User: The target is PilT protein domain protein, from Bacteria, and the binder is a nanobody.
Target sequence: MDVVVDTNVVVSGLLFKGLPGRIVSLWKQRDIIPYVTREIVDEYIRVLTYPKFQLSGLEIEYLVYQEILPYVEIVKPLTRVHVVHDDPADDMFLHCALAGQVKTIISGDKHLLDVQAYKSISILDPADFLQKFSG
Starting nanobody, the first parent sequence: QVQLVESGGGLVQAGGTLKLSCAASGSISSFNIMAWYRQAPGKQRELVASIFFRGSTLYADSVKGRFTISKDNAENTLYLRMNSLKPEDTAVYYCKAKLFVNMEGYNYWGQGTQVTVSS

Modelled complex:
């Protein structure tokens, strides 16, 4: 199943116990395939470097090169839209989903979840995704 | 309130083996990352190995294939098995545990144990 996963779900899944960690387990089992753009990968790295996490450079390299990049499909956005008016930076996840013809975005972000759907793309939080995926 | 106490350091000949232990005062299953660091005289403290809560491990290039990090949740102890020791491995070795509370990382450090490898 092809998905786009927002930054907070990825980072939380890699670092913390809880529901986002089950999303990481699914992609490592290759039950879901996360799609990314270059901008999305750069965002994952930027957030992992936040001082509050106090991760070493080697730990960040491990997470990126061993836990994320081996499992993702990289796409190049061809179409730009302006949908998430309250947080336009989140449009990058829609650009990725459009470029990859991906119909599901997994997000914990209020602004992106408030969109609910865009064209044939559904936006689900991790709990709703996991219930539907298992269901 | 978490205390980490290292043991198992000492003097060993090049090519030898040591096993370091880090005993925790509380449950280690709650930590998100545990690690070994080392600091040689005149050098900065460097990461040697980490173990993530799901059990995956990473190693510094200088120790890959020679060192093994592991933990025993029942004994609340982190281990570092060091094989094929070299004089370059001489350092004070520190145990570290990381706990995330409200998305903030908190690090707990041991006091260190000296490892000396003679040629």
């Amino acid at each position: 199943m092809d998905v786009v996963v927002d930054t907070n779900v990825v980072v939380s899944g890699l670092l913390f116990k809880g529901l986002p960690g089950r999303i990481v387990s699914l992609w490592k089992q290759r039950d879901i395939i996360p799609y990314v753009t270059r901008e999305i990968v750069d965002e994952y790295i930027r957030v992992l470097t936040y001082p509050k996490f106090q991760l070493s450079g080697l730990e960040i390299e491990y997470l990126v090169y061993q836990e994320i990049l081996p499992y993702v499909e990289i796409v190049k956005p061809l179409t730009r839209v302006h949908v998430v008016h309250d947080d336009p930076a989140d449009d990058m996840f829609l650009h990725c989903a459009l470029a990859g013809q991906v119909k599901t975005i997994i997000s914990g972000d209020k602004h992106l979840l408030d969109v609910q759907a865009y064209k044939s793309i559904s936006i689900l939080d991790p709990a709703d995704f996991l219930q539907k995926f298992s269901g | 309130q978490v205390q980490l106490v290292e043991s198992g350091g000492g003097l060993v000949q090049a090519g030898g083996t040591l096993k370091l232990s880090c005993a925790a005062s509380g449950s280690i299953s709650s930590f998100n990352i545990m690690a070994w660091y080392r600091q040689a005289p005149g050098k900065q403290r460097e990461l040697v190995a980490s173990i993530f809560f799901r059990g995956s491990t990473l190693y510094a290039d200088s120790v890959k294939g020679r060192f093994t990090i592991s933990k025993d949740n029942a004994e609340n102890t982190l281990y570092l098995r060091m094989n094929s020791l070299k004089p370059e491995d001489t350092a004070v070795y520190y145990c570290k545990a990381k706990l995330f509370v409200n998305m903030e990382g908190y690090n707990y450090w041991g006091q260190g144990t000296q490892v000396t490898v003679s040629s």
Binding outcomes here are predictions drawn from modeled complexes of the two proteins, not measurements. Residues are numbered straight along each chain. What happens in the mutant with Phe53Trp and Arg54Gln, both in CDR2?

Expert: This mutant is a poorer predicted binder than the parent sequence, which therefore stays. Phe53 of the nanobody packs against the target's Leu15, Phe16 and Lys17; Trp53 keeps Phe16 and Lys17 but loses Leu15. The side chain of Arg54 hydrogen-bonds to the backbone of target Gly13, while Gln54 only brushes that residue. Trp's extra bulk may suit this spot poorly, but the two swaps come together, so neither can be blamed alone.

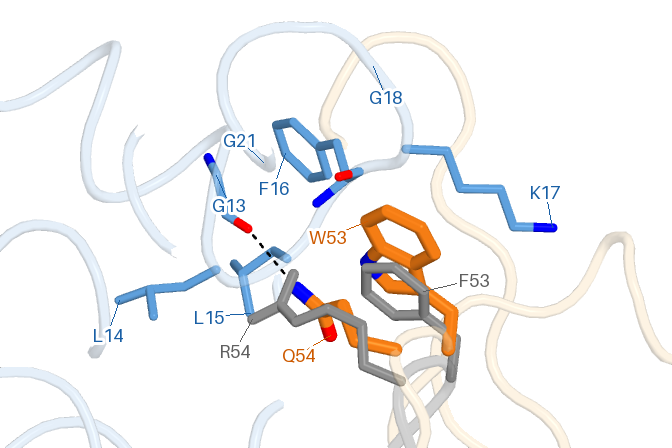
Close-up of Phe53Trp and Arg54Gln near target residues Gly13, Leu15, Phe16 and Lys17, with the old side chains gray, the new ones orange and the target's residues blue. Each close-up shows one of several predicted models, with close polar atoms joined by dashes; the text goes by what most predictions agree on, which may be fewer bonds.

User: From the same parent sequence, what do Ser29Leu in CDR1 plus Lys96Arg and Phe100Leu in CDR3 do?

Expert: Predicted affinity is far lower, and none of the three is kept. In the parent sequence, the backbone of Ser29 hydrogen-bonds to target Lys17, Lys96 lies loosely near Gln54, and Phe100 packs on Leu15, Phe16 and Phe53. The mutant's complex can't be modeled with confidence, so its new contacts can't be read. One plausible factor is that Leu100 lacks the aromatic ring that Phe offers to a patch containing two target Phe residues.

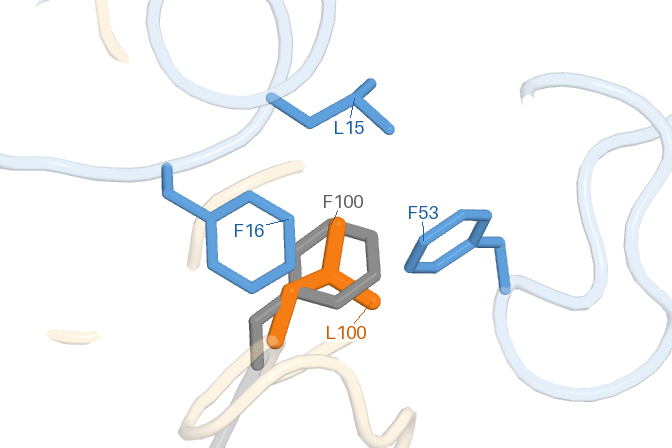
Close-up of Phe100Leu beside target residues Leu15, Phe16 and Phe53.

User: And Arg54Tyr and Ser56Pro in CDR2, together with Phe100His in CDR3?

Expert: This combination is also predicted to diminish binding greatly, so the parent sequence is unchanged. It puts three contacts at risk: Arg54's hydrogen bond to the backbone of Gly13, Ser56's hydrogen bond to Tyr62, and Phe100's packing on Leu15, Phe16 and Phe53. Again the model gives no reliable placement, so what replaces them is unknown. His is aromatic but more polar than Phe, which may make it a weaker match for those nonpolar neighbors.

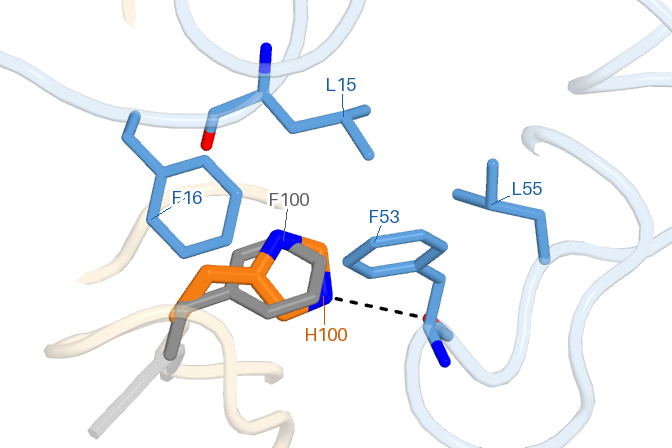
Close-up of Phe100His beside target residues Leu15, Phe16, Phe53 and Leu55.

User: What about two CDR2 swaps, Phe53Ile and Leu58Met?

Expert: The pair is predicted to boost binding, and both swaps are carried forward into a new parent sequence. Ile53 still packs on the target's Phe16 and Lys17, though not on Leu15. Met58 still packs on Leu58 and Tyr62 but leaves Glu59. Elsewhere, the nanobody's Met103 gains packing on Phe53, while Arg54 loses its hydrogen bond to Gly13. The contact changes don't clearly explain the gain. Both new side chains remain nonpolar, which probably helps them suit their surroundings.

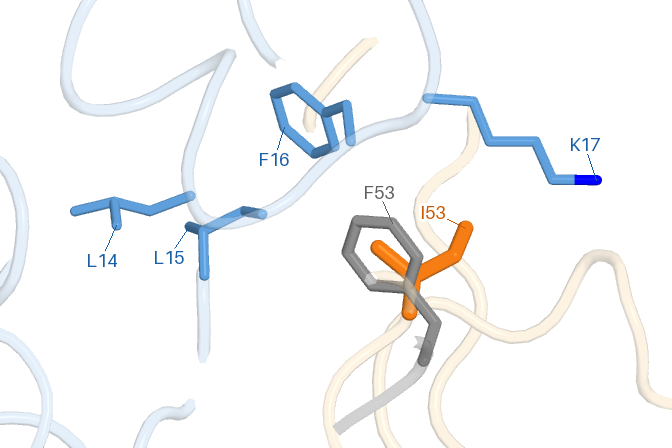
Close-up of Phe53Ile near target residues Leu14, Leu15, Phe16 and Lys17.

User: Starting from that new parent sequence, what do Arg54Gln and Thr57Ala do in CDR2?

Expert: They make a better predicted binder, and both join the parent sequence. Arg54 now packs on the target's Gly21 and hydrogen-bonds to Ser25. Gln54 gives that up, and its side chain hydrogen-bonds to the backbone of Phe16 instead. Residue 57 touches Tyr62 only lightly, as Thr or as Ala. Nearby, the nanobody's Phe52 and Ile53 both gain packing on Leu15. Gln may work here because it is uncharged yet can still hydrogen-bond, though the effect of Thr57Ala isn't separated out.

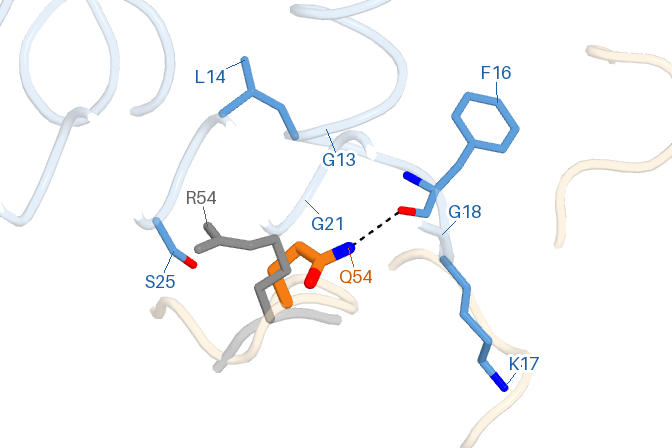
Close-up of Arg54Gln near target residues Gly13, Phe16, Lys17, Gly21 and Ser25.

User: Next, Met58Asn in CDR2 with Phe100Leu in CDR3?

Expert: Predicted affinity falls sharply, and the parent sequence stands. Met58 packs on the target's Leu58, Glu59 and Tyr62, and Phe100 on Leu15, Phe16 and Phe53. With both replaced, the modeled complex is too uncertain for its contacts to be trusted. Asn is polar, so it may be a poor substitute for Met beside Leu58, but the double swap doesn't show which change costs more.

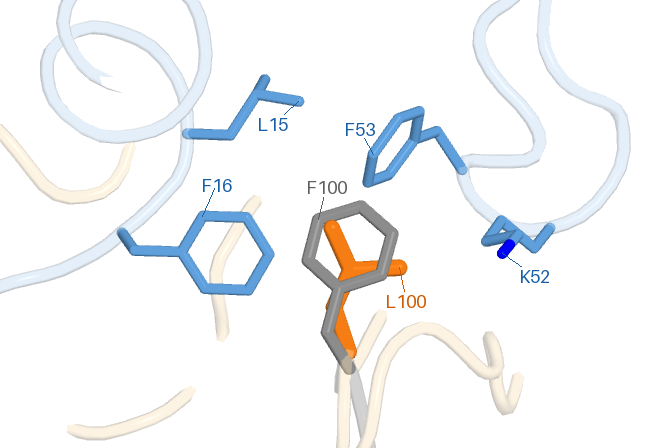
Close-up of Phe100Leu beside target residues Leu15, Phe16, Lys52 and Phe53.

User: And Ser29Leu in CDR1 with Met103Leu in CDR3?

Expert: The mutant is a poorer predicted binder, so neither swap is kept. Position 29 has no steady contact with the target before or after. Met103 packs on Phe16, Lys52 and Phe53, whereas Leu103 holds only Phe16, and the nanobody's Ile53 comes away from Leu15. Part of the cost may come from Leu29, a nonpolar side chain with no steady partner on the target. The pair can't settle that.

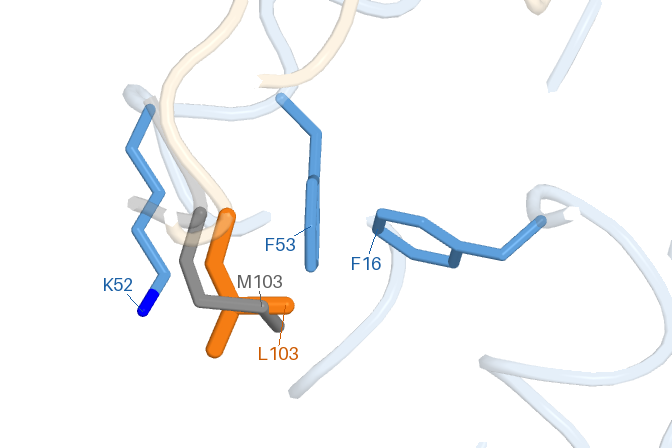
Close-up of Met103Leu near target residues Phe16, Lys52 and Phe53.

User: How does the parent sequence respond to Ser56Asn in CDR2, plus Met103Gly and Gly105Ala in CDR3?

Expert: Predicted affinity is higher, and all three swaps are carried forward. Ser56 only packs on the target's Tyr62, while Asn56 hydrogen-bonds to both Tyr62 and Glu67 and packs on Glu67. Gly103 gives up Met103's packing and merely grazes Lys52. Ala105 keeps the backbone-to-backbone hydrogen bond with Lys52 and packs on Phe53 and Gln54, though its backbone hydrogen bond to Gln54 goes. Ile53 also loses Leu15. Asn's polar side chain probably suits polar Tyr62 and charged Glu67, but the gain belongs to the trio.

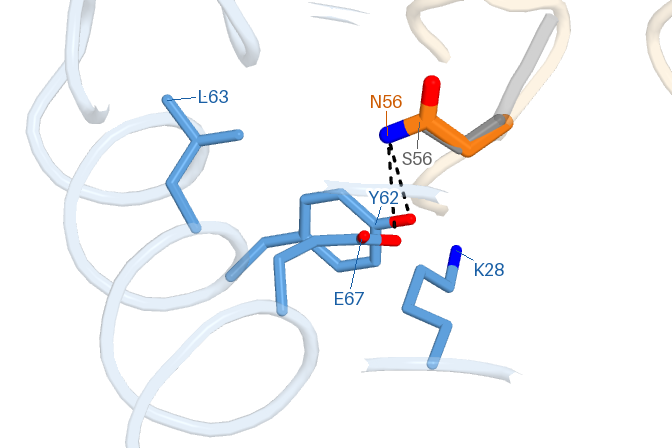
Close-up of Ser56Asn near target residues Lys28, Tyr62, Leu63 and Glu67.

User: With those in place, what do Asn56Tyr and Gly103Leu do?

Expert: They are predicted to diminish binding, and the parent sequence is retained. Tyr56 packs on more of the target, namely Leu14, Lys28, Tyr62 and Glu67, but Asn56's hydrogen bonds to Tyr62 and Glu67 disappear. Leu103 adds packing on Phe16 and Lys52. More packing accompanies a worse prediction, then. Losing Asn's polar links may outweigh the added surface, although Leu103 could share the blame.

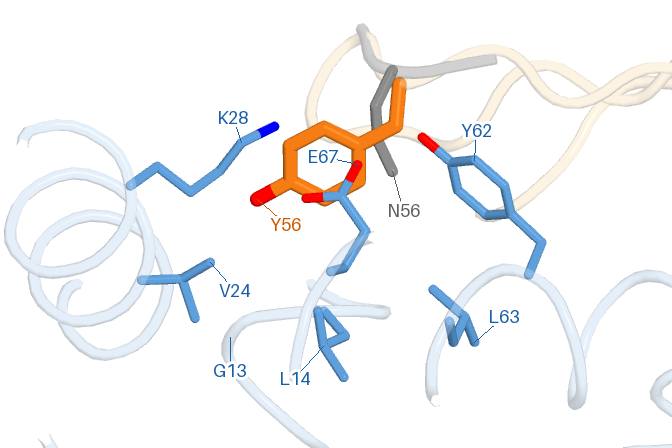
Close-up of Asn56Tyr near target residues Leu14, Lys28, Tyr62 and Glu67.

User: What about Ile33Asp in CDR1 with Phe100Leu and Ala105Phe in CDR3?

Expert: This is a far poorer predicted binder, and nothing is carried over. Ile33 sits lightly against the target's Leu55 and Glu59; Asp33 puts a negative charge near negatively charged Glu59, a likely source of repulsion. Leu100 keeps Phe16 but loses Leu15 and Phe53. Phe105 packs on Phe16 and Phe53 and gains a backbone hydrogen bond to Gln54, yet loses the backbone pairing with Lys52. Farther off, Ile53 regains Leu15, while Leu47 drops Leu58 and Phe52 drops Leu15. The three effects can't be separated.

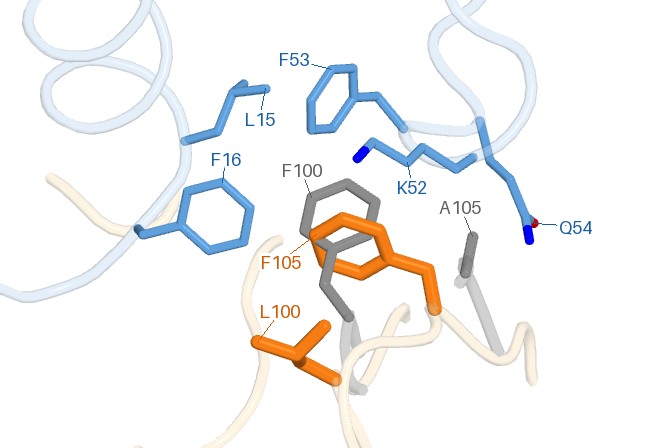
Close-up of Phe100Leu and Ala105Phe near target residues Leu15, Phe16, Lys52, Phe53 and Gln54.

User: And Ser29Asp in CDR1 with Ile53Trp and Asn56Ser in CDR2?

Expert: Predicted affinity is lower, so the parent sequence holds. There are gains: the backbone of Asp29 hydrogen-bonds to Lys17, and Trp53 packs on Phe16, Lys17 and Gly21 while its side chain hydrogen-bonds to the backbone of Phe16. The nanobody's Glu104 also packs on Lys52. Against that, Ser56 only skims Lys28, Tyr62 and Glu67, Phe52 leaves Leu15, and Gln54 trades its links to the backbones of Gly13 and Phe16 for one to Gly21. Ser is smaller than Asn and may hold Tyr62 and Glu67 less well.

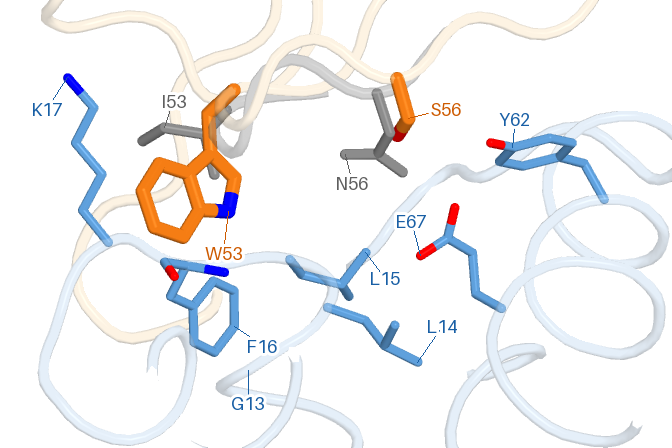
Close-up of Ile53Trp and Asn56Ser near target residues Leu15, Phe16, Lys17, Tyr62 and Glu67.

User: Three more in CDR2: Gln54Tyr, Ala57Lys and Met58Lys?

Expert: Together they are predicted to weaken binding greatly, and all are dropped. Tyr54 does make contacts: its side chain hydrogen-bonds to the backbones of Phe16 and Gly18 and packs on Phe16 and Gly21, though Gly13 is lost. Lys57 touches Tyr62 as slightly as Ala57 does. Lys58 keeps Tyr62 but not Leu58. Around them, Leu47 and Ser50 stop packing on Glu59, and Phe52 on Leu15. A charged Lys beside nonpolar Leu58 is a plausible problem, but not an isolated one.

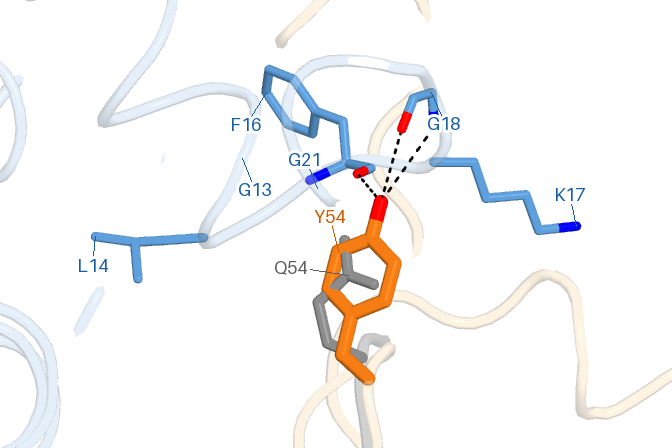
Close-up of Gln54Tyr near target residues Gly13, Phe16, Gly18 and Gly21.

User: What do Ile33Phe in CDR1 and Phe52Arg and Asn56His in CDR2 do?

Expert: Predicted affinity drops by a large margin, leaving the parent sequence as it is. Phe52 packs on the target's Leu15, Glu59, Tyr62 and Leu63; Asn56 holds Tyr62 and Glu67; Ile33 makes only light contact with Leu55 and Glu59. No dependable arrangement emerges for the mutant, so the new contacts are unknown. Arg52 may be costly because it sets a charge where nonpolar Phe meets Leu15 and Leu63.

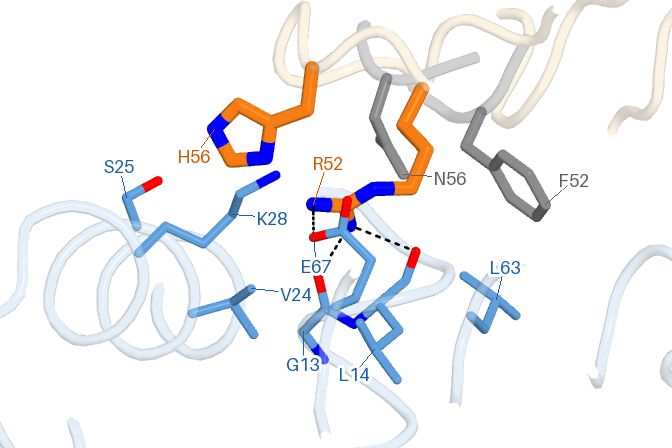
Close-up of Phe52Arg and Asn56His near target residues Leu14, Lys28, Leu63 and Glu67.

User: And two CDR3 swaps, Lys98Thr and Gly103Glu?

Expert: Predicted binding is about the same, so the parent sequence is not replaced. Lys98's side chain hydrogen-bonds to the backbones of the target's Phe53 and Gln54, and Thr98 has no steady contact. Glu103, unlike Gly103, packs on Phe16 and Lys52 and forms a salt bridge with Lys52. The backbone of Ala105 also gains a hydrogen bond to Gln54. The new pairing of opposite charges may offset the loss of Lys98's links.

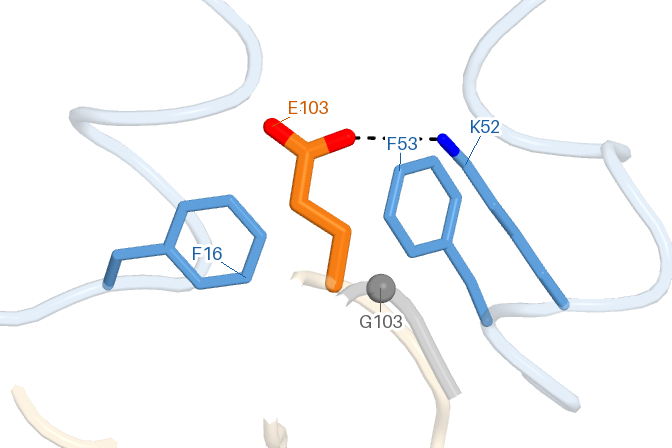
Close-up of Gly103Glu near target residues Phe16, Lys52 and Phe53.

User: What about Ala57Thr in CDR2 with Phe100Gln in CDR3?

Expert: The result is a poorer predicted binder, and the parent sequence remains. Thr57 gains a backbone hydrogen bond to the target's Tyr62. Gln100 still packs on Phe16 and Phe53, and its side chain hydrogen-bonds to the backbone of Lys52, but Leu15 is lost. Ala105 also loses its backbone pairing with Lys52. Polar Gln is probably less at home than Phe among these largely nonpolar neighbors, even with a hydrogen bond of its own.

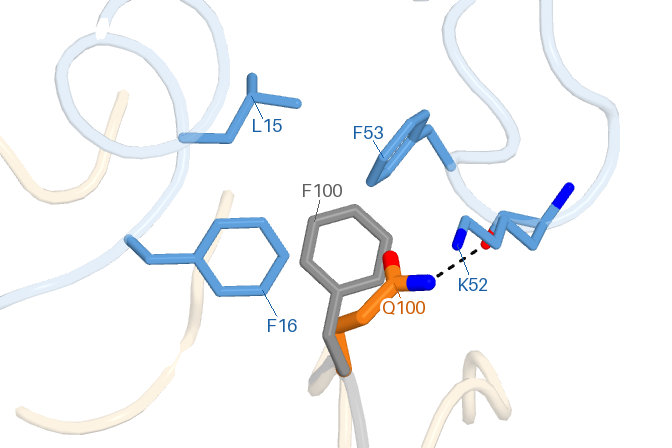
Close-up of Phe100Gln near target residues Leu15, Phe16, Lys52 and Phe53.

User: If Ala57Thr is paired with Ser29Asp in CDR1 instead?

Expert: Predicted affinity is essentially unchanged, and neither swap is adopted. Asp29 gains a backbone hydrogen bond to the target's Lys17, and Thr57 gains one to Tyr62, where the parent sequence has only light touches. The contacts don't explain why two added hydrogen bonds bring no predicted benefit.

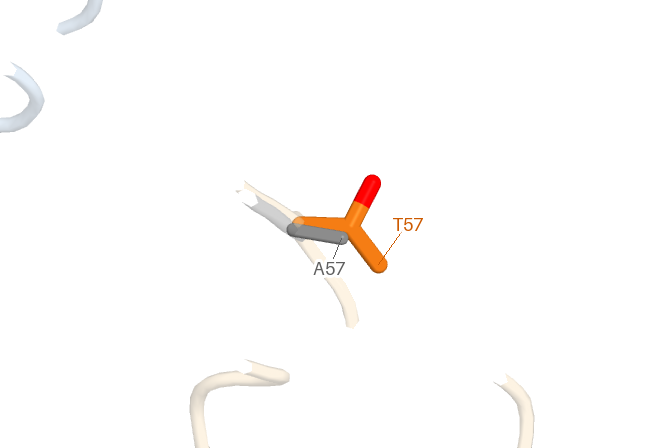
Close-up of Ala57Thr, where no target residue is close enough to be drawn.

User: Next, Gln54Ser in CDR2 and Ala105Tyr in CDR3?

Expert: This mutant is predicted to bind far more weakly, so both are set aside. Gln54's side chain links to the backbones of the target's Gly13 and Phe16, while Ser54 has no steady contact. Tyr105 packs on Lys52 and Phe53 but loses Gln54 and the backbone pairing with Lys52. Asn56 also loses its hydrogen bond to Tyr62 and its packing on Glu67. Ser is shorter than Gln, which may be why the links at 54 vanish; the share due to Tyr105 is unclear.

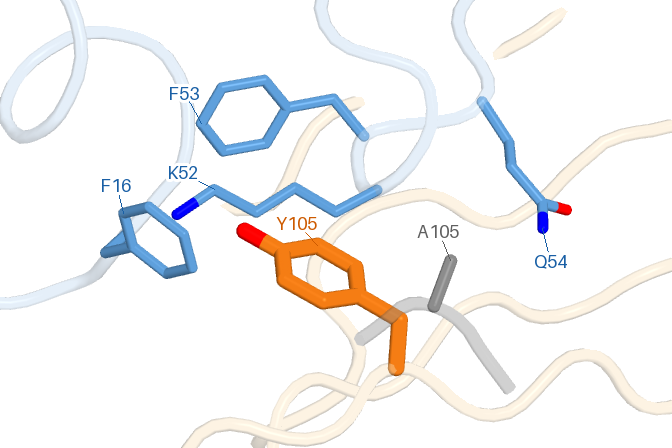
Close-up of Ala105Tyr near target residues Phe16, Lys52, Phe53 and Gln54.

User: And Phe52Leu in CDR2 with Phe100Leu in CDR3?

Expert: Predicted affinity is again far lower, and the parent sequence is kept. Phe52's packing on the target's Leu15, Glu59, Tyr62 and Leu63 shrinks to slight touches on Leu14 and Leu63. Leu100 keeps Phe16 and Phe53 but not Leu15. Asn32 gains packing on Phe16, while Asn56 loses its hydrogen bond to Tyr62 and its packing on Glu67, and Met58 loses Leu58. Two smaller, non-aromatic side chains probably cover this surface less well than two Phe residues.

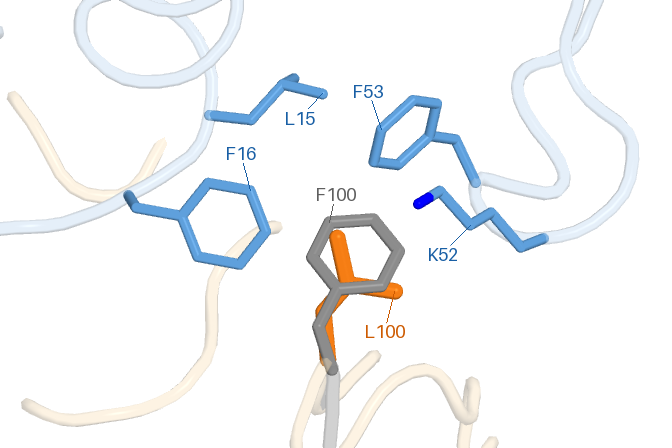
Close-up of Phe100Leu near target residues Leu15, Phe16, Lys52 and Phe53.

User: Which sequence is the overall best, then?

Expert: It is the parent sequence that has stood since Ser56Asn, Met103Gly and Gly105Ala came in. It also carries Phe53Ile, Arg54Gln, Thr57Ala and Leu58Met, and its predicted affinity is far higher than that of the starting nanobody.
Final sequence: QVQLVESGGGLVQAGGTLKLSCAASGSISSFNIMAWYRQAPGKQRELVASIFIQGNAMYADSVKGRFTISKDNAENTLYLRMNSLKPEDTAVYYCKAKLFVNGEAYNYWGQGTQVTVSS

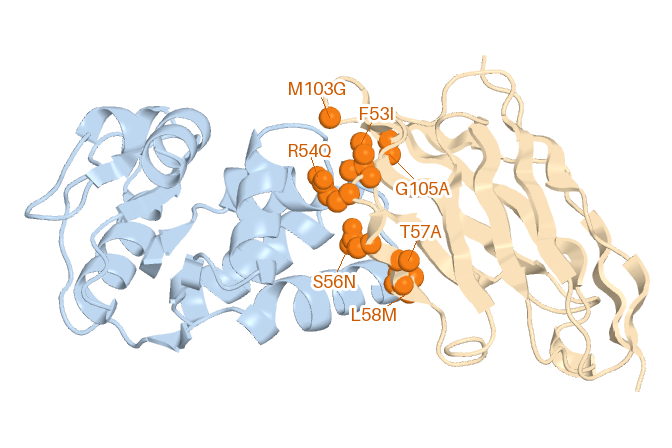
The whole final complex, with the target pale blue, the nanobody pale orange and the side chains that differ from the start shown as orange spheres.

User: What does this target want from a binder?

Expert: The predictions favor large aromatic side chains at 52 and 100. Phe52 covers Leu15, Glu59, Tyr62 and Leu63, and Phe100 covers Leu15, Phe16 and Phe53. Every mutant that replaces either is a poorer predicted binder, whether with Leu or Arg at 52, or Leu, His or Gln at 100, though always alongside other swaps.

Position 58 favors an uncharged, nonpolar side chain such as Met against Leu58 and Tyr62; Asn and Lys there both appear in much poorer mutants. At 53, Ile appears in a better mutant and Trp in two poorer ones, so moderate size looks preferable.

Position 54 favors Gln, whose side chain reaches the backbones of Gly13 and Phe16; Tyr and Ser come with large predicted losses. Position 56 favors Asn, which hydrogen-bonds to Tyr62 and Glu67. Tyr, Ser and His in its place all accompany poorer predictions.

In CDR3, small Ala105 keeps the backbone pairing with Lys52, which both Phe and Tyr lose. Position 103 tolerates Gly, or Glu facing Lys52 when Thr replaces Lys98, but Leu there turns up only in poorer mutants. Positions 29 and 57 seem to matter less: Asp29 with Thr57 changes nothing in the predictions.

What to avoid is a negative charge near Glu59, charged or polar side chains where Phe52, Met58 and Phe100 pack, and the assumption that more contacts mean stronger predicted binding. Most swaps were tested in company, so the lessons for single positions remain tentative.